# Substitutions in a minibinder against CggR

The target was the transcriptional regulator of gapA (CggR-fructose-1,6-bisphosphate) from Alicyclobacillaceae.

Target sequence: MDPWNVERRDEAMKSLLTLQQRLVPDVIETMKGRFRILRQMYDMQPVGRRTLAQVMDTTERILRGEVDFLKDQGLVAVDSSGMRLTPLGESLLDALGEVMGILDGRADLERELRRVLGLRAVRVVSGDVDENPEVKGDLGFTAARFLREVLRRGDVVAVTGGTTVAAVAARMPPVHPGNILVVPARGGVGERVEYQANTIAADLAERLRAEYLLFHVPDRLSEEAYRSLAGEPQIAEKLHLIRQASIVVHGIGQAIAMARRRRLPPEEIAVLEERGAVGEAFGYYFDQDGRIVYQQHTLGLGLGDISGMRAVIAVAGGRGKAGAIAAVAKAVAPHMLVTDEGAAWEILARYKGCGDQGEGAKTAEIHEIS

Starting binder: MDLEEFEERFEEILDNGDGDDETFDRAEDLFDEFIDDNSDMDEDFKDQLTTLFKLMIAFARSR

Computed backbone of the complex, before any changes:
């Protein structure tokens, strides 16, 4: 029996930092700054000081002082190819992420989201990807950590396309559980190569020293093409492998934005609008209550396949996606939702029915829908 | 020593200390005692907590 459960461990970390504020009154802000440096370096490593300083909107001189300190503590290594985190630095980055969440009240935010959305696990990263693109890296980093924790030897891991899932693959730590197959969850969307599911699957497999499957079918098909391709023995065999996935990492799209990206005809977009579609995942379009209002003809994972998986990891952020995230969370019921503060606060505001009047909701019952 | 006793003794060290290297040495000794008394901690958590503590003390000394 472990007397150091998650709640107790978080308590100890918080206590340690709180006590040390008395020793170094600015320790919290300094630790936030150093956490940001370590996190950005992890995303870009190997990286030079000039490049890192530019991305972080600071000077090389200021950054050099912080990097020199981190080097002296054994957290950063520098060679001719640039700066990178040491194994100790990566471990501390994990620990600081948890502590920063506690100190910023994100642990409370995560608990409220879990309750409101009916989910088993939620992680909320700082910021809002709609305001700060760097947040996408944090979303990816956090989801990659959870993926590392659930991977087992022999797993089939499915990934969808999109910029956020690409960020997960890019930040996957090197783990080698053995006998892993990475598969795309669906056919490809005609967009930039680096954001296609096939490419993401290959990138993730490289990080895992795993094999990967390529699935060369369009994301959206006419009904006739769907039936024809589904019957092809080669396609059916690949679909069988894809459906063996025990883990899926997927993004969440805004319904109309995704419909336009997929070039749905104007009359079909009008149907989505009429039916109140707000979110999209796996080619399914959902209303605000998580009901399916439209489904593409697509080859890949369906909701029935996903409901039986050991781990479903949804990753999406941004205030603008709040409605989509809530809708898809209800419909898909992921085992883990990784989102940001921007989406999280917006979701809670909608469910509690509290207006944007700036008053606290401490005593407010939910005004949203009865 | 449990977490609550650690907190009390840590505060005593800060209250009675001058914020110098001796204060930091005593804080480190107390932390080491706390870790030793809680040997049933998960090793990964123990490493994380120790790393964070040592980083913050190095911080304080560098001022």
């Amino acid at each position: 029996m472990d007397p150091w459960n998650v709640e107790r461990r978080d308590e100890a970390m918080k206590s340690l930092l709180t006590l040390q504020q008395r020793l170094v009154p600015d320790v919290i802000e300094t630790m936030k700054g150093r956490f940001r440096i370590l996190r950005q370096m992890y995303d870009m490593q190997p990286v030079g000081r000039r490049t890192l300083a530019q991305v972080m909107d600071t000077t090389e001189r200021i950054l050099r002082g912080e990097v020199d300190f981190l080097k002296d503590q054994g957290l950063v290594a520098v060679d001719s190819s640039g700066m990178r985190l040491t194994p100790l630095g990566e471990s501390l980055l994990d620990a600081l992420g948890e502590v920063m969440g506690i100190l910023d009240g994100r642990a409370d935010l995560e608990r409220e989201l879990r309750r409101v959305l009916g989910l088993r696990a939620v992680r909320v990263v700082s910021g809002d990807v709609d305001e700060n693109p760097e947040v996408k890296g944090d979303l990816g980093f956090t989801a990659a950590r959870f993926l590392r924790e659930v991977l087992r030897r022999g797993d089939v891991v499915a990934v969808t396309g999109g910029t956020t899932v690409a960020a997960v693959a890019a930040r996957m730590p090197p783990v080698h559980p053995g006998n892993i197959l990475v598969v795309p969850a669906r056919g490809g969307v005609g967009e930039r190569v680096e954001y296609q599911a096939n490419t993401i699957a290959a990138d993730l497999a490289e990080r895992l020293r795993a094999e990967y499957l390529l699935f060369h079918v369009p994301d959206r098909l006419s009904e006739e093409a769907y039936r024809s391709l589904a019957g092809e023995p080669q396609i059916a065999e690949k679909l069988h492998l894809i459906r063996q996935a025990s883990i899926v990492v997927h993004g969440i799209g805004q319904a109309i934005a995704m419909a336009r990206r997929r070039r749905l005809p104007p009359e079909e977009i009008a149907v989505l609008e009429e039916r109140g579609a707000v979110g999209e995942a796996f080619g399914y379009y959902f209303d605000q209550d998580g009901r399916i209002v439209y489904q593409q003809h697509t080859l890949g994972l369906g909701l029935g396949d996903i409901s039986g998986m050991r781990a479903v990891i949804a990753v999406a952020g941004g205030r603008g996606k709040a409605g989509a995230i809530a809708a898809v969370a209800k419909a898909v019921a992921p085992h883990m939702l990784v989102t940001d503060e921007g989406a999280a606060w917006e979701i809670l505001a909608r469910y509690k029915g509290c207006g944007d009047q700036g008053e606290g909701a401490k005593t407010a019952e939910i005004h949203e829908i009865s | 020593m449990d977490l609550e006793e650690f907190e009390e003794r840590f505060e005593e060290i800060l209250d009675n200390g001058d914020g110098d290297d001796e204060t930091f040495d005593r804080a480190e000794d107390l932390f080491d005692e706390f870790i030793d008394d809680n040997s049933d901690m998960d090793e990964d958590f123990k490493d994380q907590l120790t790393t964070l503590f040592k980083l913050m003390i190095a911080f304080a000394r560098s001022r």

All structures and binding outcomes below were predicted by computer, not measured.

## Helix 3 and its neighbors

In trial 1, as a result of Leu52→Val + Phe59→Tyr, predicted affinity decreased. The binder's Leu52 had rested against target Leu16, and its Phe59 against target Val27, Thr30 and Arg34. The variant could not be placed reliably, so the cause remained open, although valine's shorter reach may have contributed.

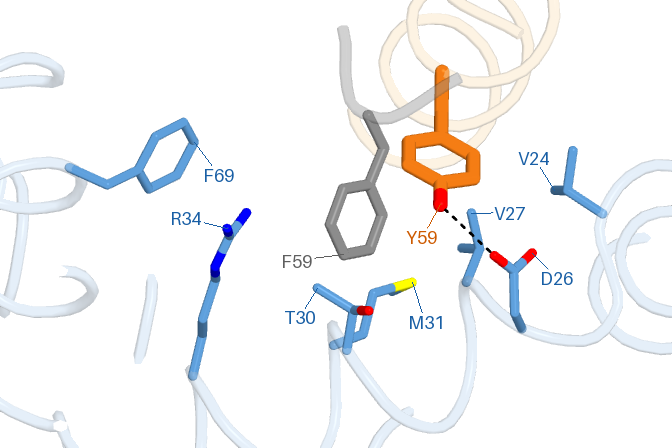
Phe59→Tyr near target Val27, Thr30 and Arg34, with the old side chain gray, the new one orange and target residues blue. The close-ups each come from a single predicted structure, whose polar contacts are dashed; the discussion ignores those that don't recur across predictions.

In trial 2, when Asp44→Phe + Leu52→Tyr + Phe59→Glu was introduced, predicted binding went down. The same two contact positions were altered, along with the binder's Asp44, which had no stable partner on the target. No dependable complex emerged to show which change mattered.

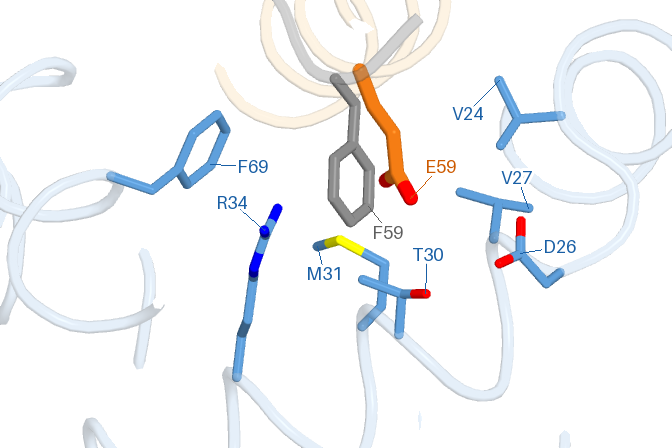
Phe59→Glu, overlaid on the earlier design's pose, near target Val27, Thr30 and Arg34.

In trial 3, Phe6→Met + Leu14→Phe + Met41→Glu + Met56→Ala probably left the binder holding the target less tightly, according to the prediction. The original residues had all touched the target: Phe6 at Leu16, Leu14 at Arg22 and Leu23, Met41 at Trp4, and Met56 at Leu17, Gln20 and Val27. The new arrangement was uncertain, but glutamate and alanine plausibly removed useful nonpolar surface.

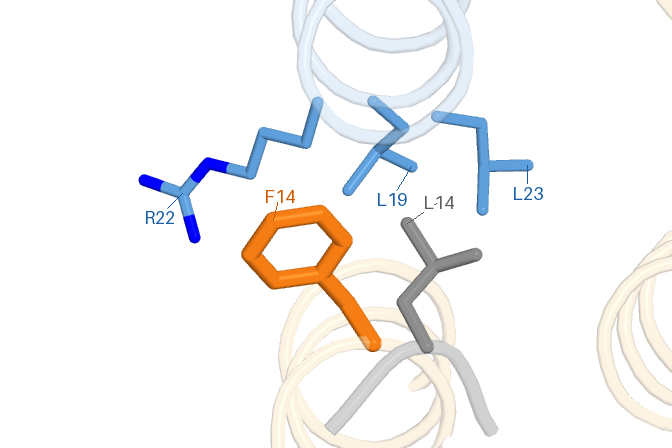
Leu14→Phe beside target Leu19, Arg22 and Leu23.

In trial 4, the Phe53→Val variant was compared with the working design, still the starting sequence, and its predicted binding was judged worse. The binder's ring had lain against target Leu16. With valine, no convincing binding geometry was found, suggesting that the bulk supported either this contact or the binder's fold.

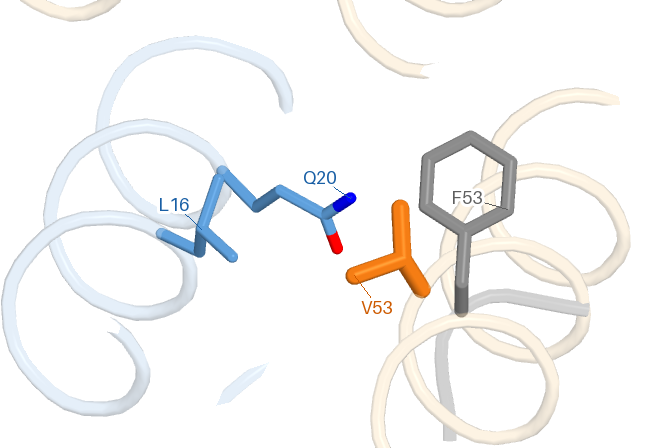
Phe53→Val beside target Leu16 and Gln20.

In trial 5, the modelled Gln48→Arg + Thr51→Gln + Phe59→Glu variant bound far more favorably and became the working design. The binder's Gln48 had touched only target Ala95, whereas arginine also reached Asp94 and formed salt bridges with Glu98 and Glu149, despite the nearby positive charges of target Arg9 and Arg148. Binder Gln51 extended threonine's contact with target Leu92 to Leu88 and Ser91. Binder Glu59 replaced a ring lying against target Arg34 with a salt bridge to it. Complementary charges at both ends of helix 3 offered a likely explanation, though no substitution was isolated.

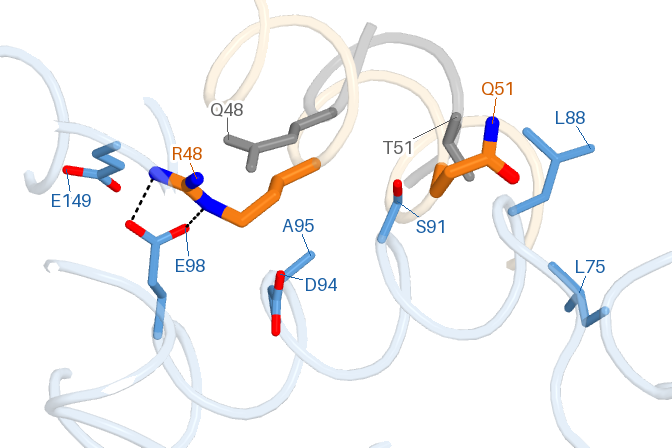
Gln48→Arg + Thr51→Gln near target Leu88, Ser91, Asp94, Glu98 and Glu149.

## The two ends of the binder

In trial 6, the result for Arg63→Lys was that predicted binding deteriorated. The binder's terminal arginine had formed a salt bridge with target Asp26, while lysine only grazed target Leu23 and Val24. Charge alone seemed insufficient, perhaps because arginine's broad guanidinium group engages a carboxylate more readily.

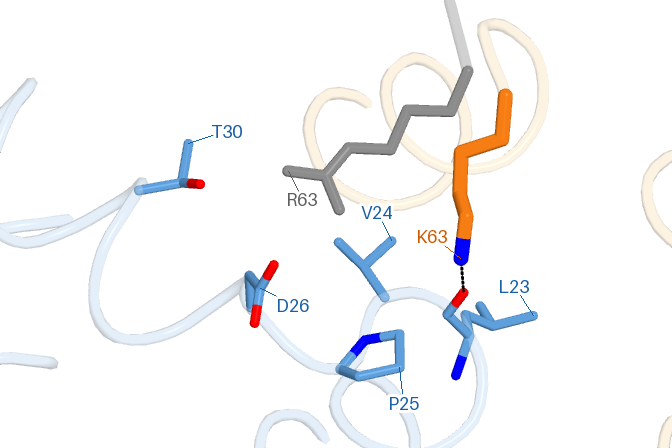
Arg63→Lys near target Leu23, Val24 and Asp26.

In trial 7, Leu3→Ile + Phe6→Tyr + Glu7→Gln + Phe53→Tyr lowered the computed affinity. The binder's Leu3 had spanned target Arg8, Glu11, Ala12 and Ser15, but isoleucine kept only Ala12. Binder Gln7 lost glutamate's hydrogen bond to target Ser15, and binder Tyr53 lost contact with target Leu16, which binder Tyr6 picked up. A looser fit along helix 1 may have outweighed that gain.

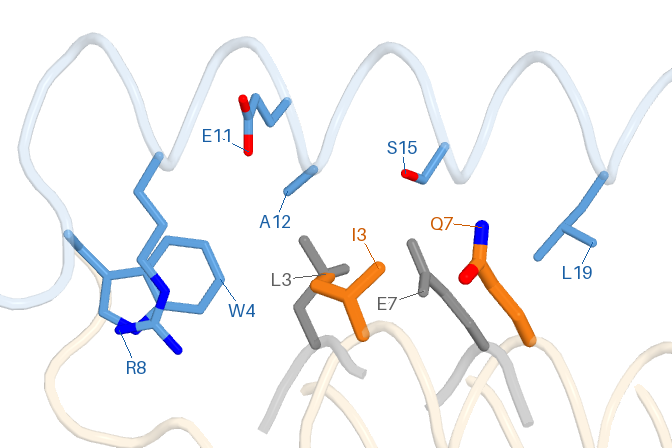
Leu3→Ile + Glu7→Gln near target Arg8, Glu11, Ala12, Ser15 and Leu19.

## The center of the interface and its flanks

In trial 8, when Glu11→Ile + Asp44→Phe + Leu49→Met + Leu52→Tyr was made, predicted binding went up, and the set was carried forward. Binder Tyr52 retained leucine's contacts with target Met13, Leu16, Met31, Ala95 and Val99, added Leu17 and Leu96, and hydrogen-bonded to Gln20. A large ring with a polar tip appeared to suit this mostly nonpolar pocket. Binder Met49 shifted from target Met13 to Ala12 and Leu16, and Ile11 lay against target Leu19 and Arg22. Binder Phe44 traded a salt bridge with target Arg148 for packing against Arg148 and Glu149, while binder Arg63 lost its bridge to target Asp26.

The binder now carried all three substitutions from trial 2, so their effect evidently depended on the surrounding sequence.

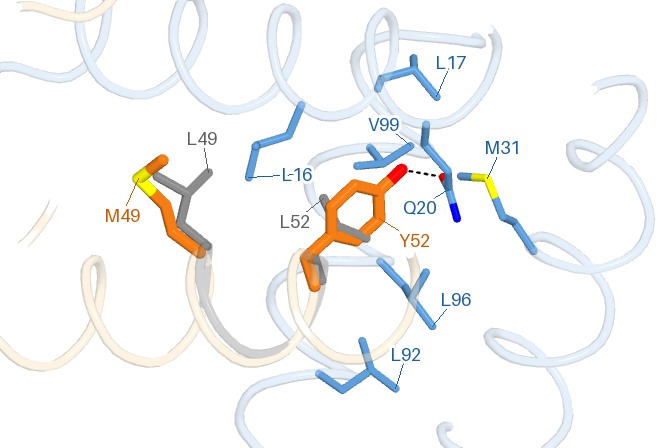
Leu52→Tyr + Leu49→Met among target Leu16, Leu17, Gln20, Met31, Leu96 and Val99.

In trial 9, Glu7→Ala + Gln51→Asp + Glu59→Thr + Ala60→Gly was predicted to leave the binder far less tightly bound, and no credible complex was obtained. The changes removed the side chains that had hydrogen-bonded to target Ser15, covered Leu88, Ser91 and Leu92, paired with Arg34, and touched Leu23, respectively. Glycine may also have destabilized helix 3, but the individual costs could not be separated.

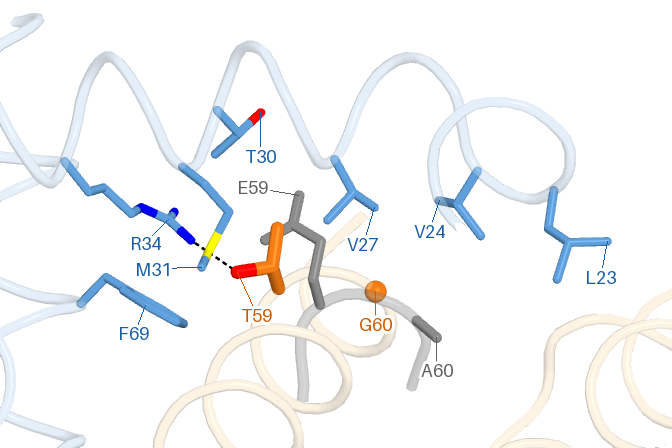
Glu59→Thr + Ala60→Gly near target Leu23, Val24 and Arg34.

In trial 10, the Asp42→Pro + Leu55→Phe variant was judged better in predicted binding and became the working design. The binder's Asp42 had sat close to the like-charged target Glu149. Proline removed that presumed repulsion and settled against target Trp4, which also gained a hydrogen bond from binder Asp40. Binder Phe55 exchanged leucine's contacts with target Phe69 and Leu92 for Val27 and Met31, and binder Arg48 gained a salt bridge to target Asp94. Either substitution could have driven the improvement.

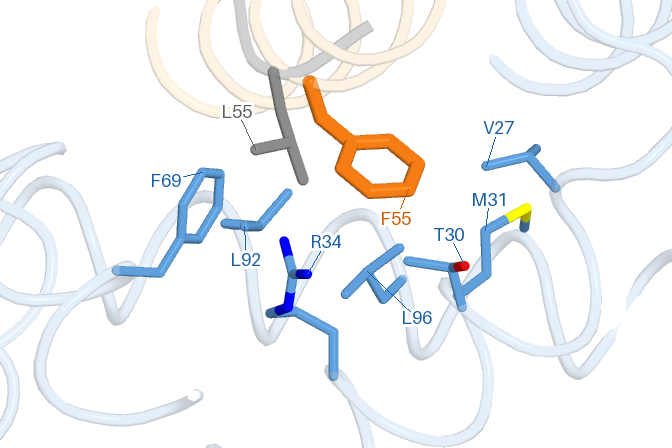
Leu55→Phe near target Val27, Met31, Phe69 and Leu92.

In trial 11, the modelled Met56→Ile variant bound more favorably than the working design and replaced it. The binder's methionine had touched target Leu19 and Gln20, and isoleucine kept only Gln20. The contacts did not explain the gain, although a less flexible side chain might cost less to immobilize.

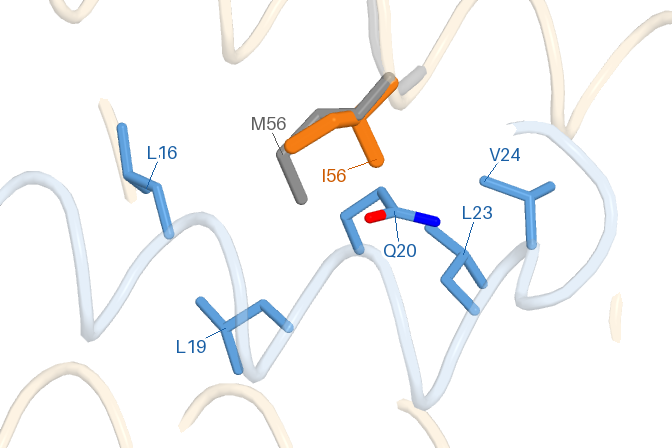
Met56→Ile beside target Leu19 and Gln20.

In trial 12, the outcome for Tyr52→Arg was that predicted binding deteriorated sharply. The binder's tyrosine had nestled among target Met13, Leu16, Gln20, Met31, Leu96 and Val99, whereas the variant could not be positioned with confidence. Burying a positive charge among these uncharged residues was probably costly.

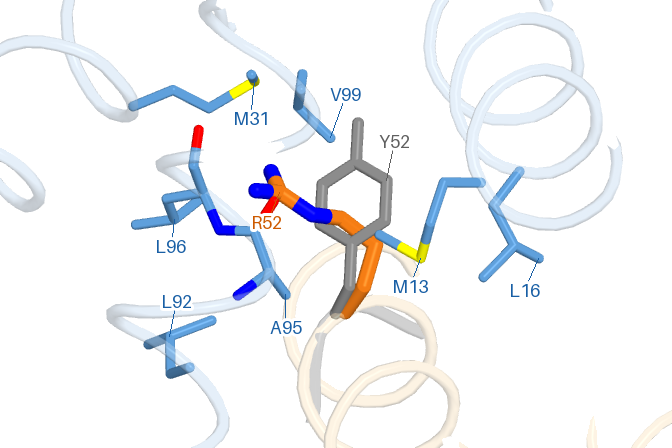
Tyr52→Arg, overlaid on the earlier design's pose, near target Met13, Leu16, Met31 and Leu96.

In trial 13, as a result of Tyr52→Asp, predicted affinity fell steeply, again without a reliable complex. Aspartate was both charged and too short to replace the ring's contacts. Together with the arginine result, this suggested that the pocket disfavored charge of either sign.

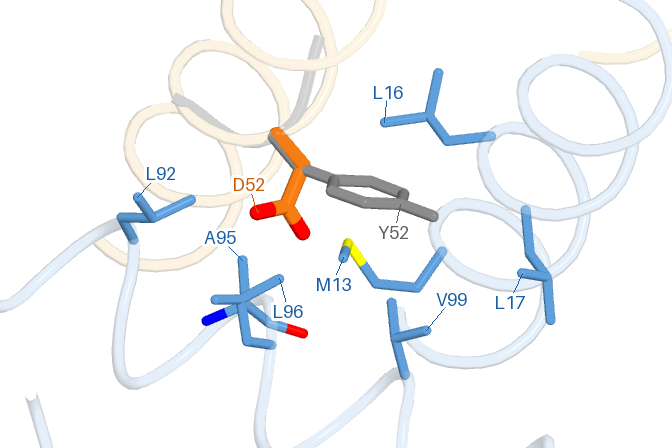
Tyr52→Asp, overlaid on the earlier design's pose, near target Met13, Leu16, Leu96 and Val99.

## The interface rim and helix 2

In trial 14, when Leu14→Phe + Asp40→Trp + Asp47→Thr + Tyr52→Leu was introduced, predicted binding went down. Binder Leu52 still touched target Leu16 and Met31 and made a backbone hydrogen bond with Gln20, but no longer reached Met13, Leu96 or Val99. Binder Trp40 lay against target Arg8 and Arg9, giving up aspartate's hydrogen bond to Trp4, and binder Asn38, Met41 and Pro42 also lost that tryptophan. The contacts of binder positions 14 and 47 were unchanged, making the emptier pocket and displaced loop the likelier causes.

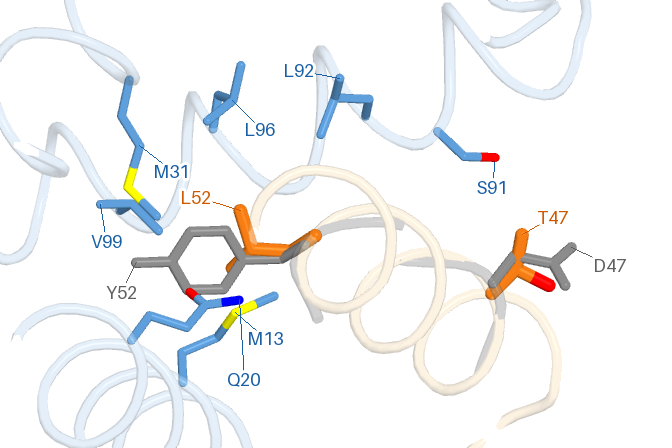
Tyr52→Leu + Asp47→Thr near target Met13, Gln20, Met31, Ser91 and Leu96.

In trial 15, Glu7→Arg + Arg48→Gln + Gln51→Asn probably left the binder far less tightly bound, according to the prediction. Binder Arg7 merely brushed target Ser15 and Leu19, losing glutamate's hydrogen bond to the serine. Binder Gln48 forfeited the salt bridges to target Asp94, Glu98 and Glu149. The shorter binder Asn51 hydrogen-bonded to target Ser91 but left Leu88 and Leu92. The result was consistent with the value of the residues introduced in trial 5, although the change at position 7 prevented a clean attribution.

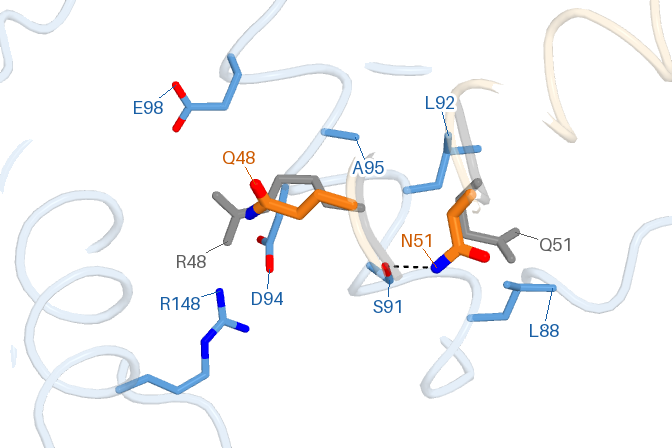
Arg48→Gln + Gln51→Asn near target Leu88, Ser91, Leu92, Asp94 and Glu98.

In trial 16, the Phe31→Lys variant was compared with the working design, and its predicted binding was judged far worse. The binder's Phe31, in helix 2, had made no persistent target contact, so the interface did not explain why the variant lacked a well-defined complex. Lysine may have disrupted the nonpolar core holding the binder's helices together.

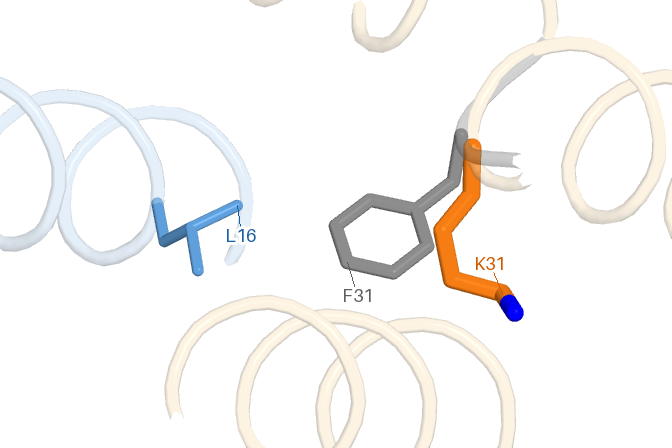
Phe31→Lys, overlaid on the earlier design's pose, with target Leu16.

## The overall interface

The best design was that of trial 11, which also carried the substitutions from trials 5, 8 and 10. Its interface was modelled with confidence, and its predicted binding was far better than that of the starting binder.

Final binder: MDLEEFEERFIEILDNGDGDDETFDRAEDLFDEFIDDNSDMPEFFKDRMTQYFKFIIAEARSR

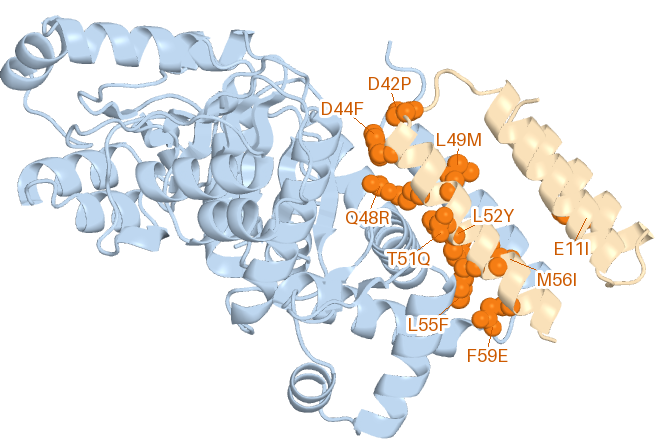
The final complex, with the target pale blue, the binder pale orange and side chains that differ from the start as orange spheres.

The predictions favored a nonpolar center on helix 3. Its clearest element was a large, uncharged ring at binder position 52, where tyrosine filled the pocket around target Met13, Leu16, Met31, Leu96 and Val99. Nearby, isoleucine was preferred to methionine at binder position 56, and phenylalanine to valine at 53. Binder Met49 and Phe55 extended the nonpolar surface, though each was tested only in combination.

Around this center, the predictions favored long polar side chains matched to the target: arginine at binder position 48 for the Asp94, Glu98 and Glu149 cluster, glutamine at 51 across Leu88, Ser91 and Leu92, glutamate at 59 for Arg34, and arginine at 63 for Asp26. Only the last was tested alone. On helix 1, the favored design kept binder Glu7 for target Ser15 and nonpolar residues along target Leu19 and Leu23, while binder Asn38, Asp40, Met41 and Pro42 gathered around target Trp4.

The predictions disfavored charge at binder position 52, lysine in place of the binder's Phe31 or Arg63, and combinations that shortened the polar side chains flanking the pocket or pulled the loop away from target Trp4.